Engineer: The target is a CheW-like domain-containing protein from Enterocloster: MEKGICIFGRESAMKESFLCYESGDSLFLIMLDAVLHILEAPADGQECVKFQDHEIPVQDFCRRFGGCPREESRYAVLLKAGDRLGGFLAEQILGVCELEVESFKVLPREVRGQANAFLQEAVWVETAGSYGFLVDSEKLF

The starting nanobody, numbered sequentially along its chain, is: QVQLVESGGGLVQVGGSLRLSCVVSGSTFGDYNMGWYRQAPGKRREMVADIIGDDITFYAGSVKGRFTISRDNAKKTSYLQMNNVKPEDTGVYYCRLGFFDSYWGQGTQVTVSS

The two are predicted to dock like this:
Amino acid sequence: MEKGICIFGRESAMKESFLCYESGDSLFLIMLDAVLHILEAPADGQECVKFQDHEIPVQDFCRRFGGCPREESRYAVLLKAGDRLGGFLAEQILGVCELEVESFKVLPREVRGQANAFLQEAVWVETAGSYGFLVDSEKLF
Amino acid sequence: QVQLVESGGGLVQVGGSLRLSCVVSGSTFGDYNMGWYRQAPGKRREMVADIIGDDITFYAGSVKGRFTISRDNAKKTSYLQMNNVKPEDTGVYYCRLGFFDSYWGQGTQVTVSS
């Protein structure tokens, strides 16, 4: 291991890329490699979007948490979790951020319930000046 | 109908300390995060501190090491201990309750004077 190459560099080896988005008054993060595509939100009352040859069900975070009206969601974020497809609605896409995996904090059991089971971790997001919740795509569906 | 009432604001000298309180009524307290935000004149409202459950805390970089958030679930109260205050800490401080949709207090003024 000579200069300029670091196999176990602390600064680079522990970061992952996440899509950062807003829904309600909260910031959310999802691993970028789970994101298939971003579409306009479907018409109010529709529970699916079409992508290629698939009908993909979308989750409405506002309904799930009793939050903002559906019409404030502008985007459907499509996901792949294993061999399953799904998605969720977002009000605003802020972009992609790189975050250190070790900076995530596990949420205590007393704030986790059935409605938010897919939210198990939170992290400070410097570019947003706020913290966000990690969406576990495997638990979303 | 959830109500949040802030108290403890006022005038404080640079380098001094102040403790803000936020009492919540009309809701279930234990499943929400509680936070403090502030807005200085001519600036947007910014996050100051947040506590999730009993012990997960986040702080804005400008207050880290100087401010401490805590909560007392039996009293349905959140506290912001402000130490070593600076002129840039001047603003209206708002209490927040909730994850997605938030309930907000009406704000309490903190003014830091030299």

Analyst: All structures and binding effects here are computed predictions, not measurements.

Engineer: In the binder's CDR2, Asp50 hydrogen-bonds to target Tyr131, and Ile52 rests against target Leu107, Val111, Tyr131 and Phe133. True or false: D50S+I52M weakens predicted binding.

Analyst: True, so the starting design remains the baseline. The variant has no reliable bound pose. Serine may fall short of the tyrosine, or flexible methionine may fit the hydrophobic patch less well than branched isoleucine.

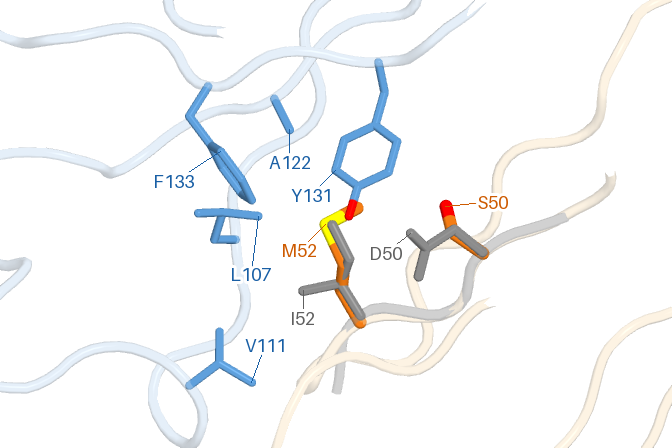
D50S+I52M overlaid on the earlier pose, with old side chains gray, new ones orange, and target Leu107, Val111, Tyr131 and Phe133 blue. These views use one predicted model apiece and draw its polar contacts as dashes; the discussion ignores those that don't recur across predictions.

Engineer: Binder Asp31 in CDR1 has no steady partner, while Asp101 in CDR3 hydrogen-bonds to the backbone of target Gly67 and Cys68. Is predicted binding gained or reduced with D31F+D101I?

Analyst: Reduced, and the binder's placement becomes uncertain. Isoleucine's side chain cannot make those hydrogen bonds, which may matter, though the new phenylalanine could also contribute.

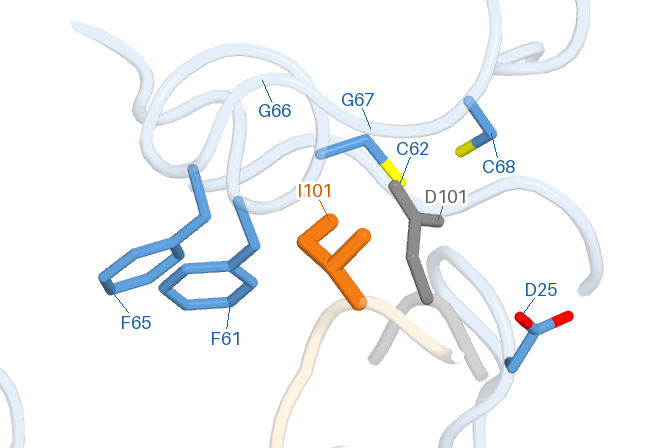
D101I beside target Phe65, Gly66, Gly67 and Cys68.

Engineer: Ser102 in CDR3 hydrogen-bonds to target Asp25 through both backbone and side chain. Is modelled binding preserved, improved or reduced following S102A?

Analyst: Reduced. The new contacts are unresolved, but alanine lacks the hydroxyl, suggesting that serine's side-chain bond to the aspartate is useful.

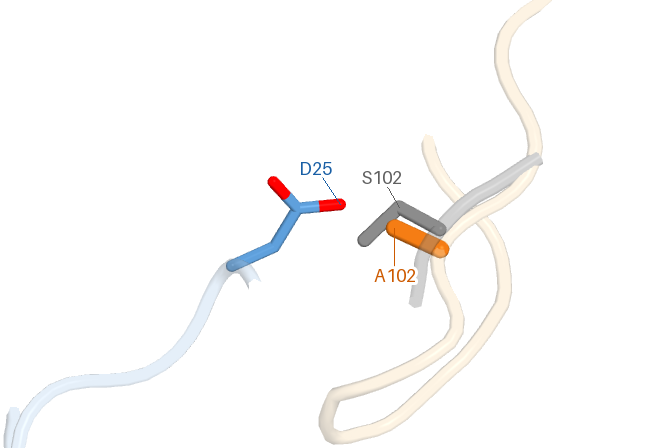
S102A overlaid on the earlier pose beside target Asp25.

Engineer: Arg96 in CDR3 lies against target Asp25 and hydrogen-bonds to its backbone. Summarise the predicted binding consequence of R96E.

Analyst: Reduced binding, without a dependable pose. Glutamate removes a hydrogen-bond donor and would put negative charge near the target's aspartate, probably an unfavorable pairing.

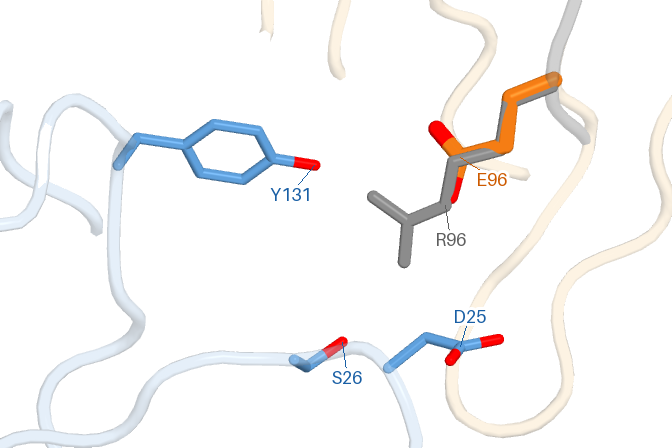
R96E overlaid on the earlier pose near target Asp25, Ser26 and Tyr131.

Engineer: At that same contact with target Asp25, is R96H expected to be neutral for binding?

Analyst: No, it is predicted to be detrimental, and no clear arrangement emerges. Histidine is shorter and mostly uncharged. Both replacements suggest that arginine's reach or positive charge helps this baseline.

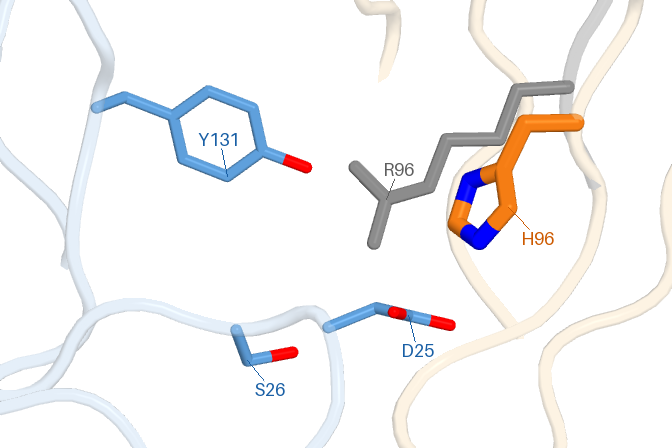
R96H near target Asp25, Ser26 and Tyr131.

Engineer: Gly30 in CDR1 makes no consistent contact, and Gly53 in CDR2 only grazes target Pro108 and Val111. True or false: G30T+G53M lowers predicted affinity.

Analyst: True. There is no trustworthy pose, and the sparse original contacts don't explain the loss. Glycine allows tight spacing and unusual backbone angles, so either larger residue might distort its loop.

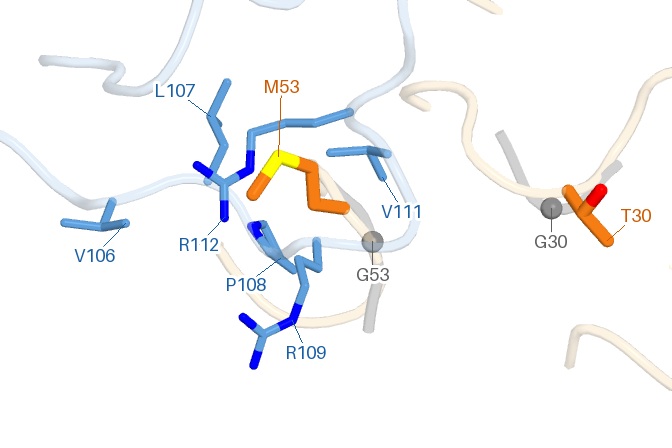
G30T+G53M overlaid on the earlier pose near target Pro108, Arg109 and Val111.

Engineer: Back at binder Ser102, which bonds to target Asp25, is computed binding preserved, improved or reduced following S102T?

Analyst: Reduced, so the baseline is still the starting design. The geometry is uncertain, but threonine's extra methyl may crowd the site or misdirect its hydroxyl. Together with the alanine result, this suggests that both the hydroxyl and a compact shape matter.

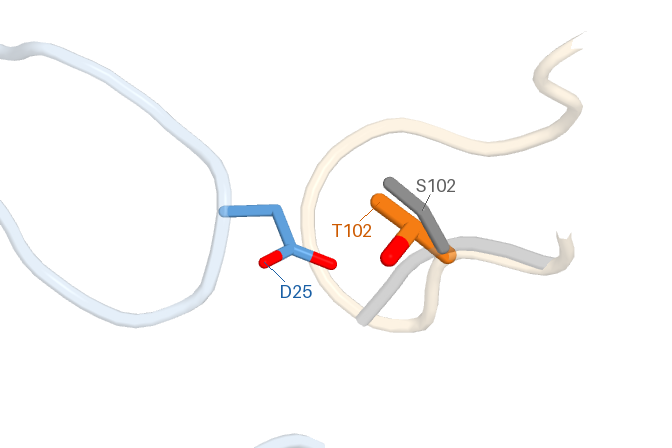
S102T overlaid on the earlier pose beside target Asp25.

Engineer: Binder Asp101 sits against target Gly67, bonding to the backbone there and at Cys68. What is the predicted binding consequence of D101N?

Analyst: Enhanced binding, and this variant becomes the baseline. Asn101 rests against target Gly66 instead, while binder Phe100 gains contact with target Phe118. The original hydrogen bonds are therefore dispensable in the model. A neutral amide of similar size may let CDR3 settle better, perhaps by removing a negative charge near target Asp25.

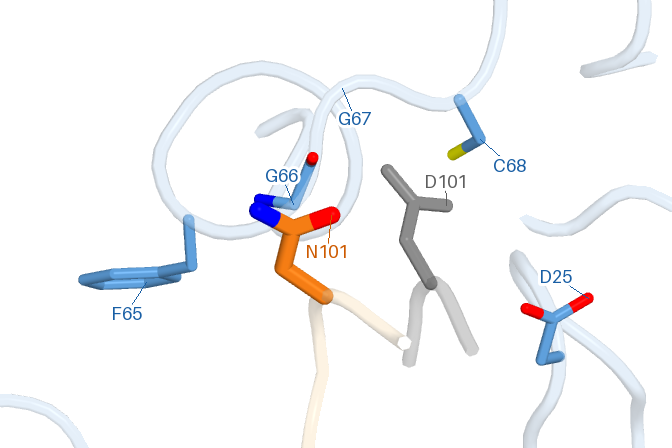
D101N with target Asp25, Phe65, Gly66, Gly67 and Cys68.

Engineer: In this baseline, Asn33 in CDR1 only brushes target Tyr131 and Phe133. Is N33A neutral as far as predicted binding goes?

Analyst: Yes, about neutral, and it is not carried forward here. Ala33 has no steady contact with the target. The asparagine was probably contributing little, so trimming it costs little.

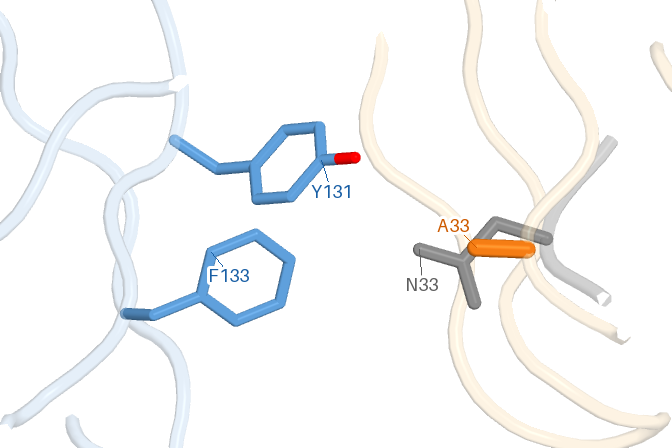
N33A near target Tyr131 and Phe133.

Engineer: Besides that light contact from binder Asn33, Phe58 in CDR2 lies against target Lys105, Ala122, Val123, Trp124 and Tyr131. True or false: N33K+F58M weakens modelled binding.

Analyst: True, and by a large margin, with no credible pose. Methionine is hydrophobic but lacks the flat ring that seems suited to this aromatic surface. Lysine also brings bulk and charge near the target's rings, so neither substitution can take the blame alone.

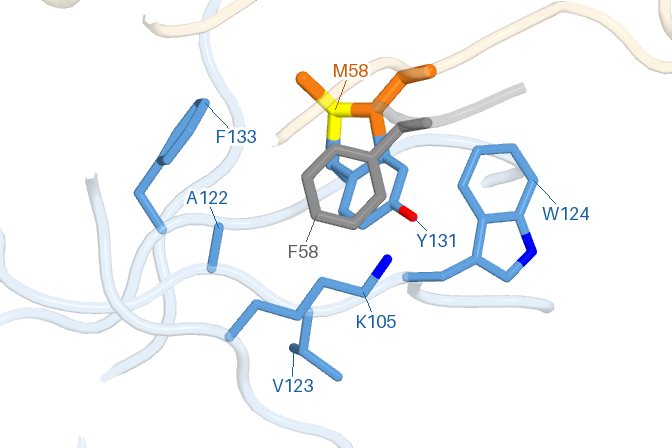
F58M among target Lys105, Ala122, Val123, Trp124 and Tyr131.

Engineer: Taking binder Phe58 alone, on that surface around target Trp124 and Tyr131, is predicted binding gained or reduced with F58D?

Analyst: Greatly reduced, and the binder cannot be placed reliably. Aspartate likely gives up the ring's broad packing and puts a charge where shedding water is costly. Nearby target Lys105 apparently cannot compensate.

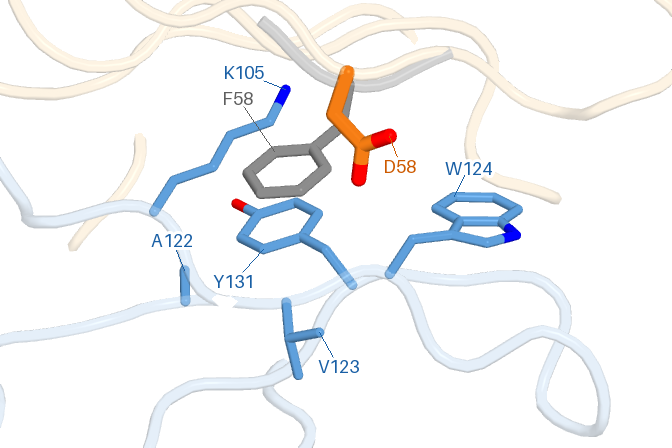
F58D overlaid on the earlier pose near target Lys105, Trp124 and Tyr131.

Engineer: Asp55 in CDR2 just skims target Pro108, and binder Ser102 still hydrogen-bonds to target Asp25. Is expected binding preserved, improved or reduced following D55R+S102G?

Analyst: Sharply reduced, with no well-defined complex. Glycine removes the hydroxyl and may loosen CDR3, consistent with the other losses at that position. The charge reversal at binder position 55 may add its own penalty.

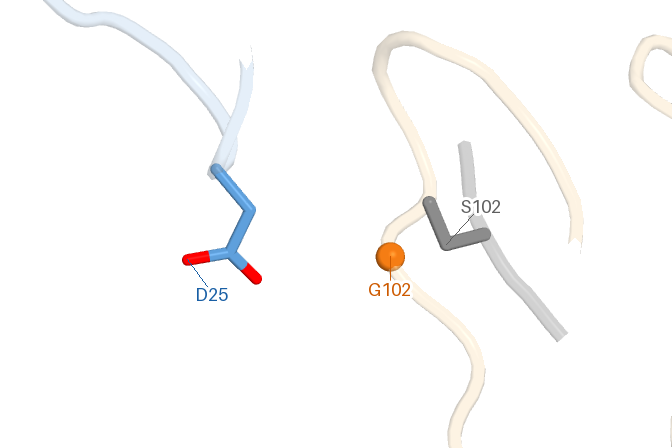
S102G beside target Asp25.

Engineer: Ile56 in CDR2 touches target Lys105 and Pro108. Summarise what I56L does to predicted binding.

Analyst: It enhances it, and joins D101N in the baseline. Leu56 keeps those contacts and also reaches target Leu107, while the backbone of binder Asp54 gains a hydrogen bond to target Glu110. Moving the side-chain branch farther from the backbone seems to improve the fit with little change in hydrophobicity.

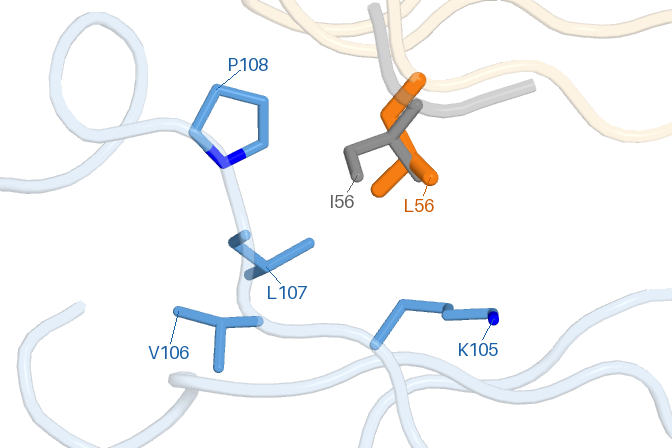
I56L alongside target Lys105, Val106, Leu107 and Pro108.

Engineer: Binder Asn33 now hydrogen-bonds to target Tyr131, and Phe100 in CDR3 nestles among target Phe28, Phe65 and Leu119. Is N33A+F100L predicted to be neutral?

Analyst: No, it benefits predicted binding, and both substitutions enter the baseline. Ala33 makes no steady contact. Leu100 keeps the ring's partners and adds target Phe133, while binder Phe99 gains target Leu107. Hydrogen bonds are lost from binder Arg96 to the backbone of target Asp25, and from the backbone of binder Phe99 to target Ser26.

The smaller leucine may let CDR3 pack well enough to outweigh those losses. N33A alone was neutral, which points toward F100L, but that was on a different baseline, so the credit stays with the pair.

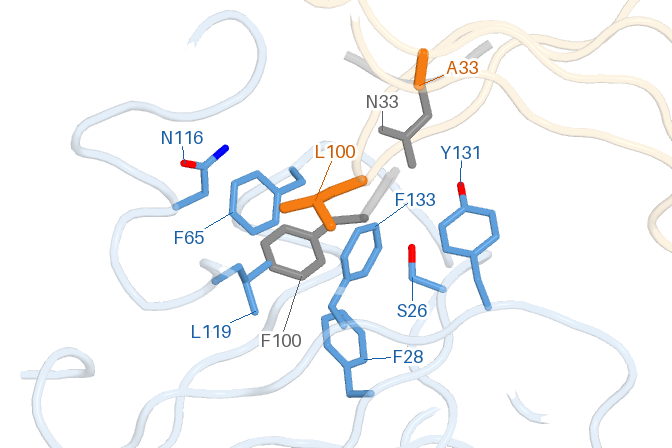
N33A+F100L with target Phe28, Phe65, Leu119, Tyr131 and Phe133.

Engineer: Binder Leu56 contacts target Lys105, Leu107 and Pro108. True or false: L56I makes this baseline a weaker predicted binder.

Analyst: True, so leucine stays. Ile56 loses target Leu107, and the backbone bond from binder Asp54 to target Glu110 disappears. These are the very interactions that leucine brought, which supports the idea that the position of the branch matters.

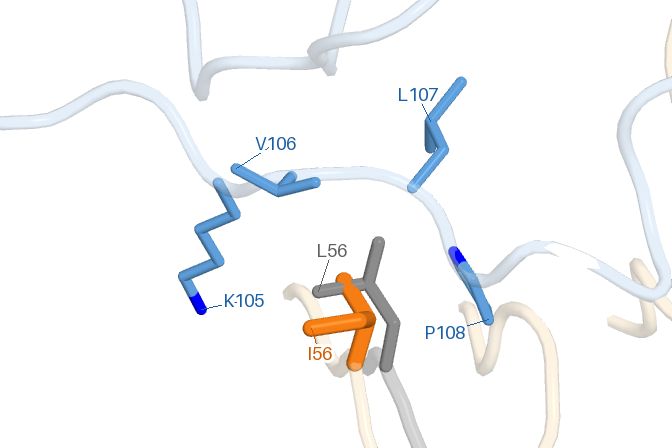
L56I alongside target Lys105, Val106, Leu107 and Pro108.

Engineer: Tyr32 in CDR1 makes only glancing contact with target Val111. Is computed binding gained or reduced with Y32W?

Analyst: Neither; it is about unchanged, and the baseline keeps tyrosine. Trp32 lies against target Glu110 and Val111 and hydrogen-bonds to the Glu110 backbone. The contacts don't explain why this brings no gain.

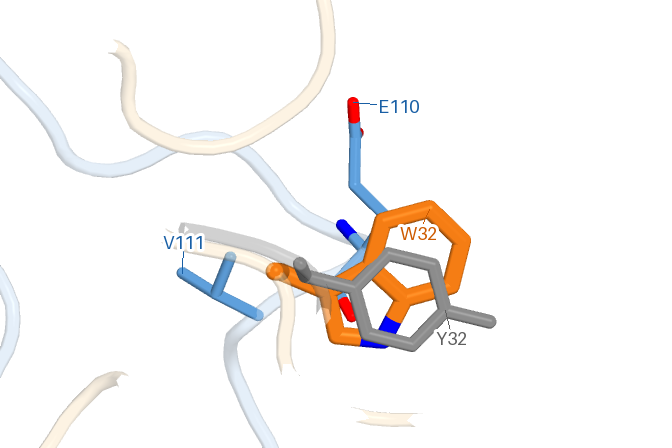
Y32W beside target Glu110 and Val111.

Engineer: In CDR3, Phe99 covers target Leu107, Val111 and Phe133, while binder Leu100 meets target Phe28, Phe65, Leu119 and Phe133. Is predicted binding preserved, improved or reduced following F99S+L100S?

Analyst: Greatly reduced, with no convincing pose, so the baseline stands. Small polar serines probably cannot fill this hydrophobic surface. The pair appears important, though the variant does not separate their contributions.

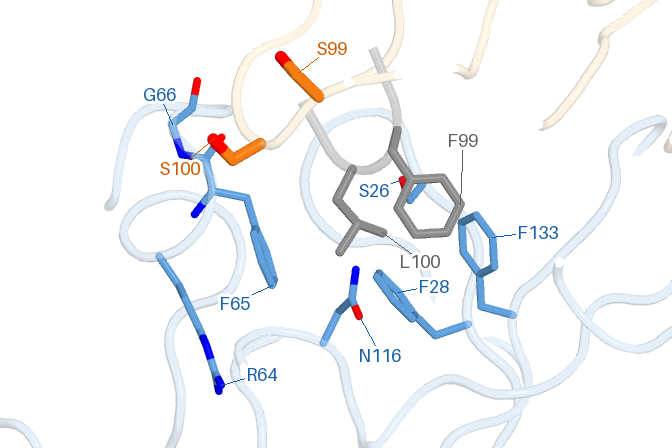
F99S+L100S overlaid on the earlier pose near target Phe28, Phe65 and Phe133.

Engineer: Which design comes out best overall?

Analyst: The one carrying N33A+I56L+F100L+D101N. It has a confidently modelled interface and is predicted to bind far better than the start: QVQLVESGGGLVQVGGSLRLSCVVSGSTFGDYAMGWYRQAPGKRREMVADIIGDDLTFYAGSVKGRFTISRDNAKKTSYLQMNNVKPEDTGVYYCRLGFLNSYWGQGTQVTVSS

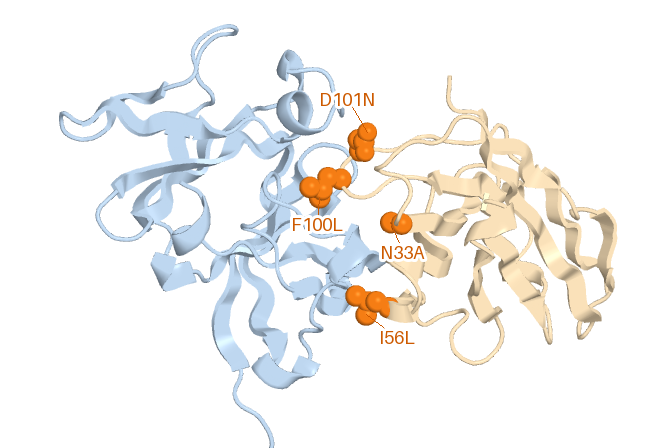
The whole final complex, with the target pale blue, the binder pale orange and the side chains that differ from the start as orange spheres.

Engineer: What does this target want from a binder?

Analyst: The predictions favor well-fitted hydrophobic side chains in CDR2 and CDR3. Binder position 58 suits an aromatic ring, which joins framework Met47 against target Trp124 and Tyr131. Binder Ile52 and Leu56 cover target Leu107 and Pro108, with leucine preferred over isoleucine at 56. Binder Phe99 and Leu100 supply nonpolar bulk around target Phe133, reaching target Val111 on one side and Phe28 and Phe65 on the other.

Among polar residues, the predictions favor serine at binder position 102 for target Asp25, and neutral asparagine at 101, which in the final model bonds to the backbone of target Phe65. Binder Asp50 keeps its bond to target Tyr131, though it was never changed alone. Arginine is preferred at binder position 96 in the starting design, although its hydrogen bond is later lost.

They argue against putting charged or small polar residues on the hydrophobic patches, trimming or branching binder Ser102, and enlarging binder Gly30 and Gly53 together. Adding contacts with Y32W or removing them with N33A alone barely shifts predicted binding, so fit in CDR2 and CDR3 appears to matter more than extra contact from CDR1.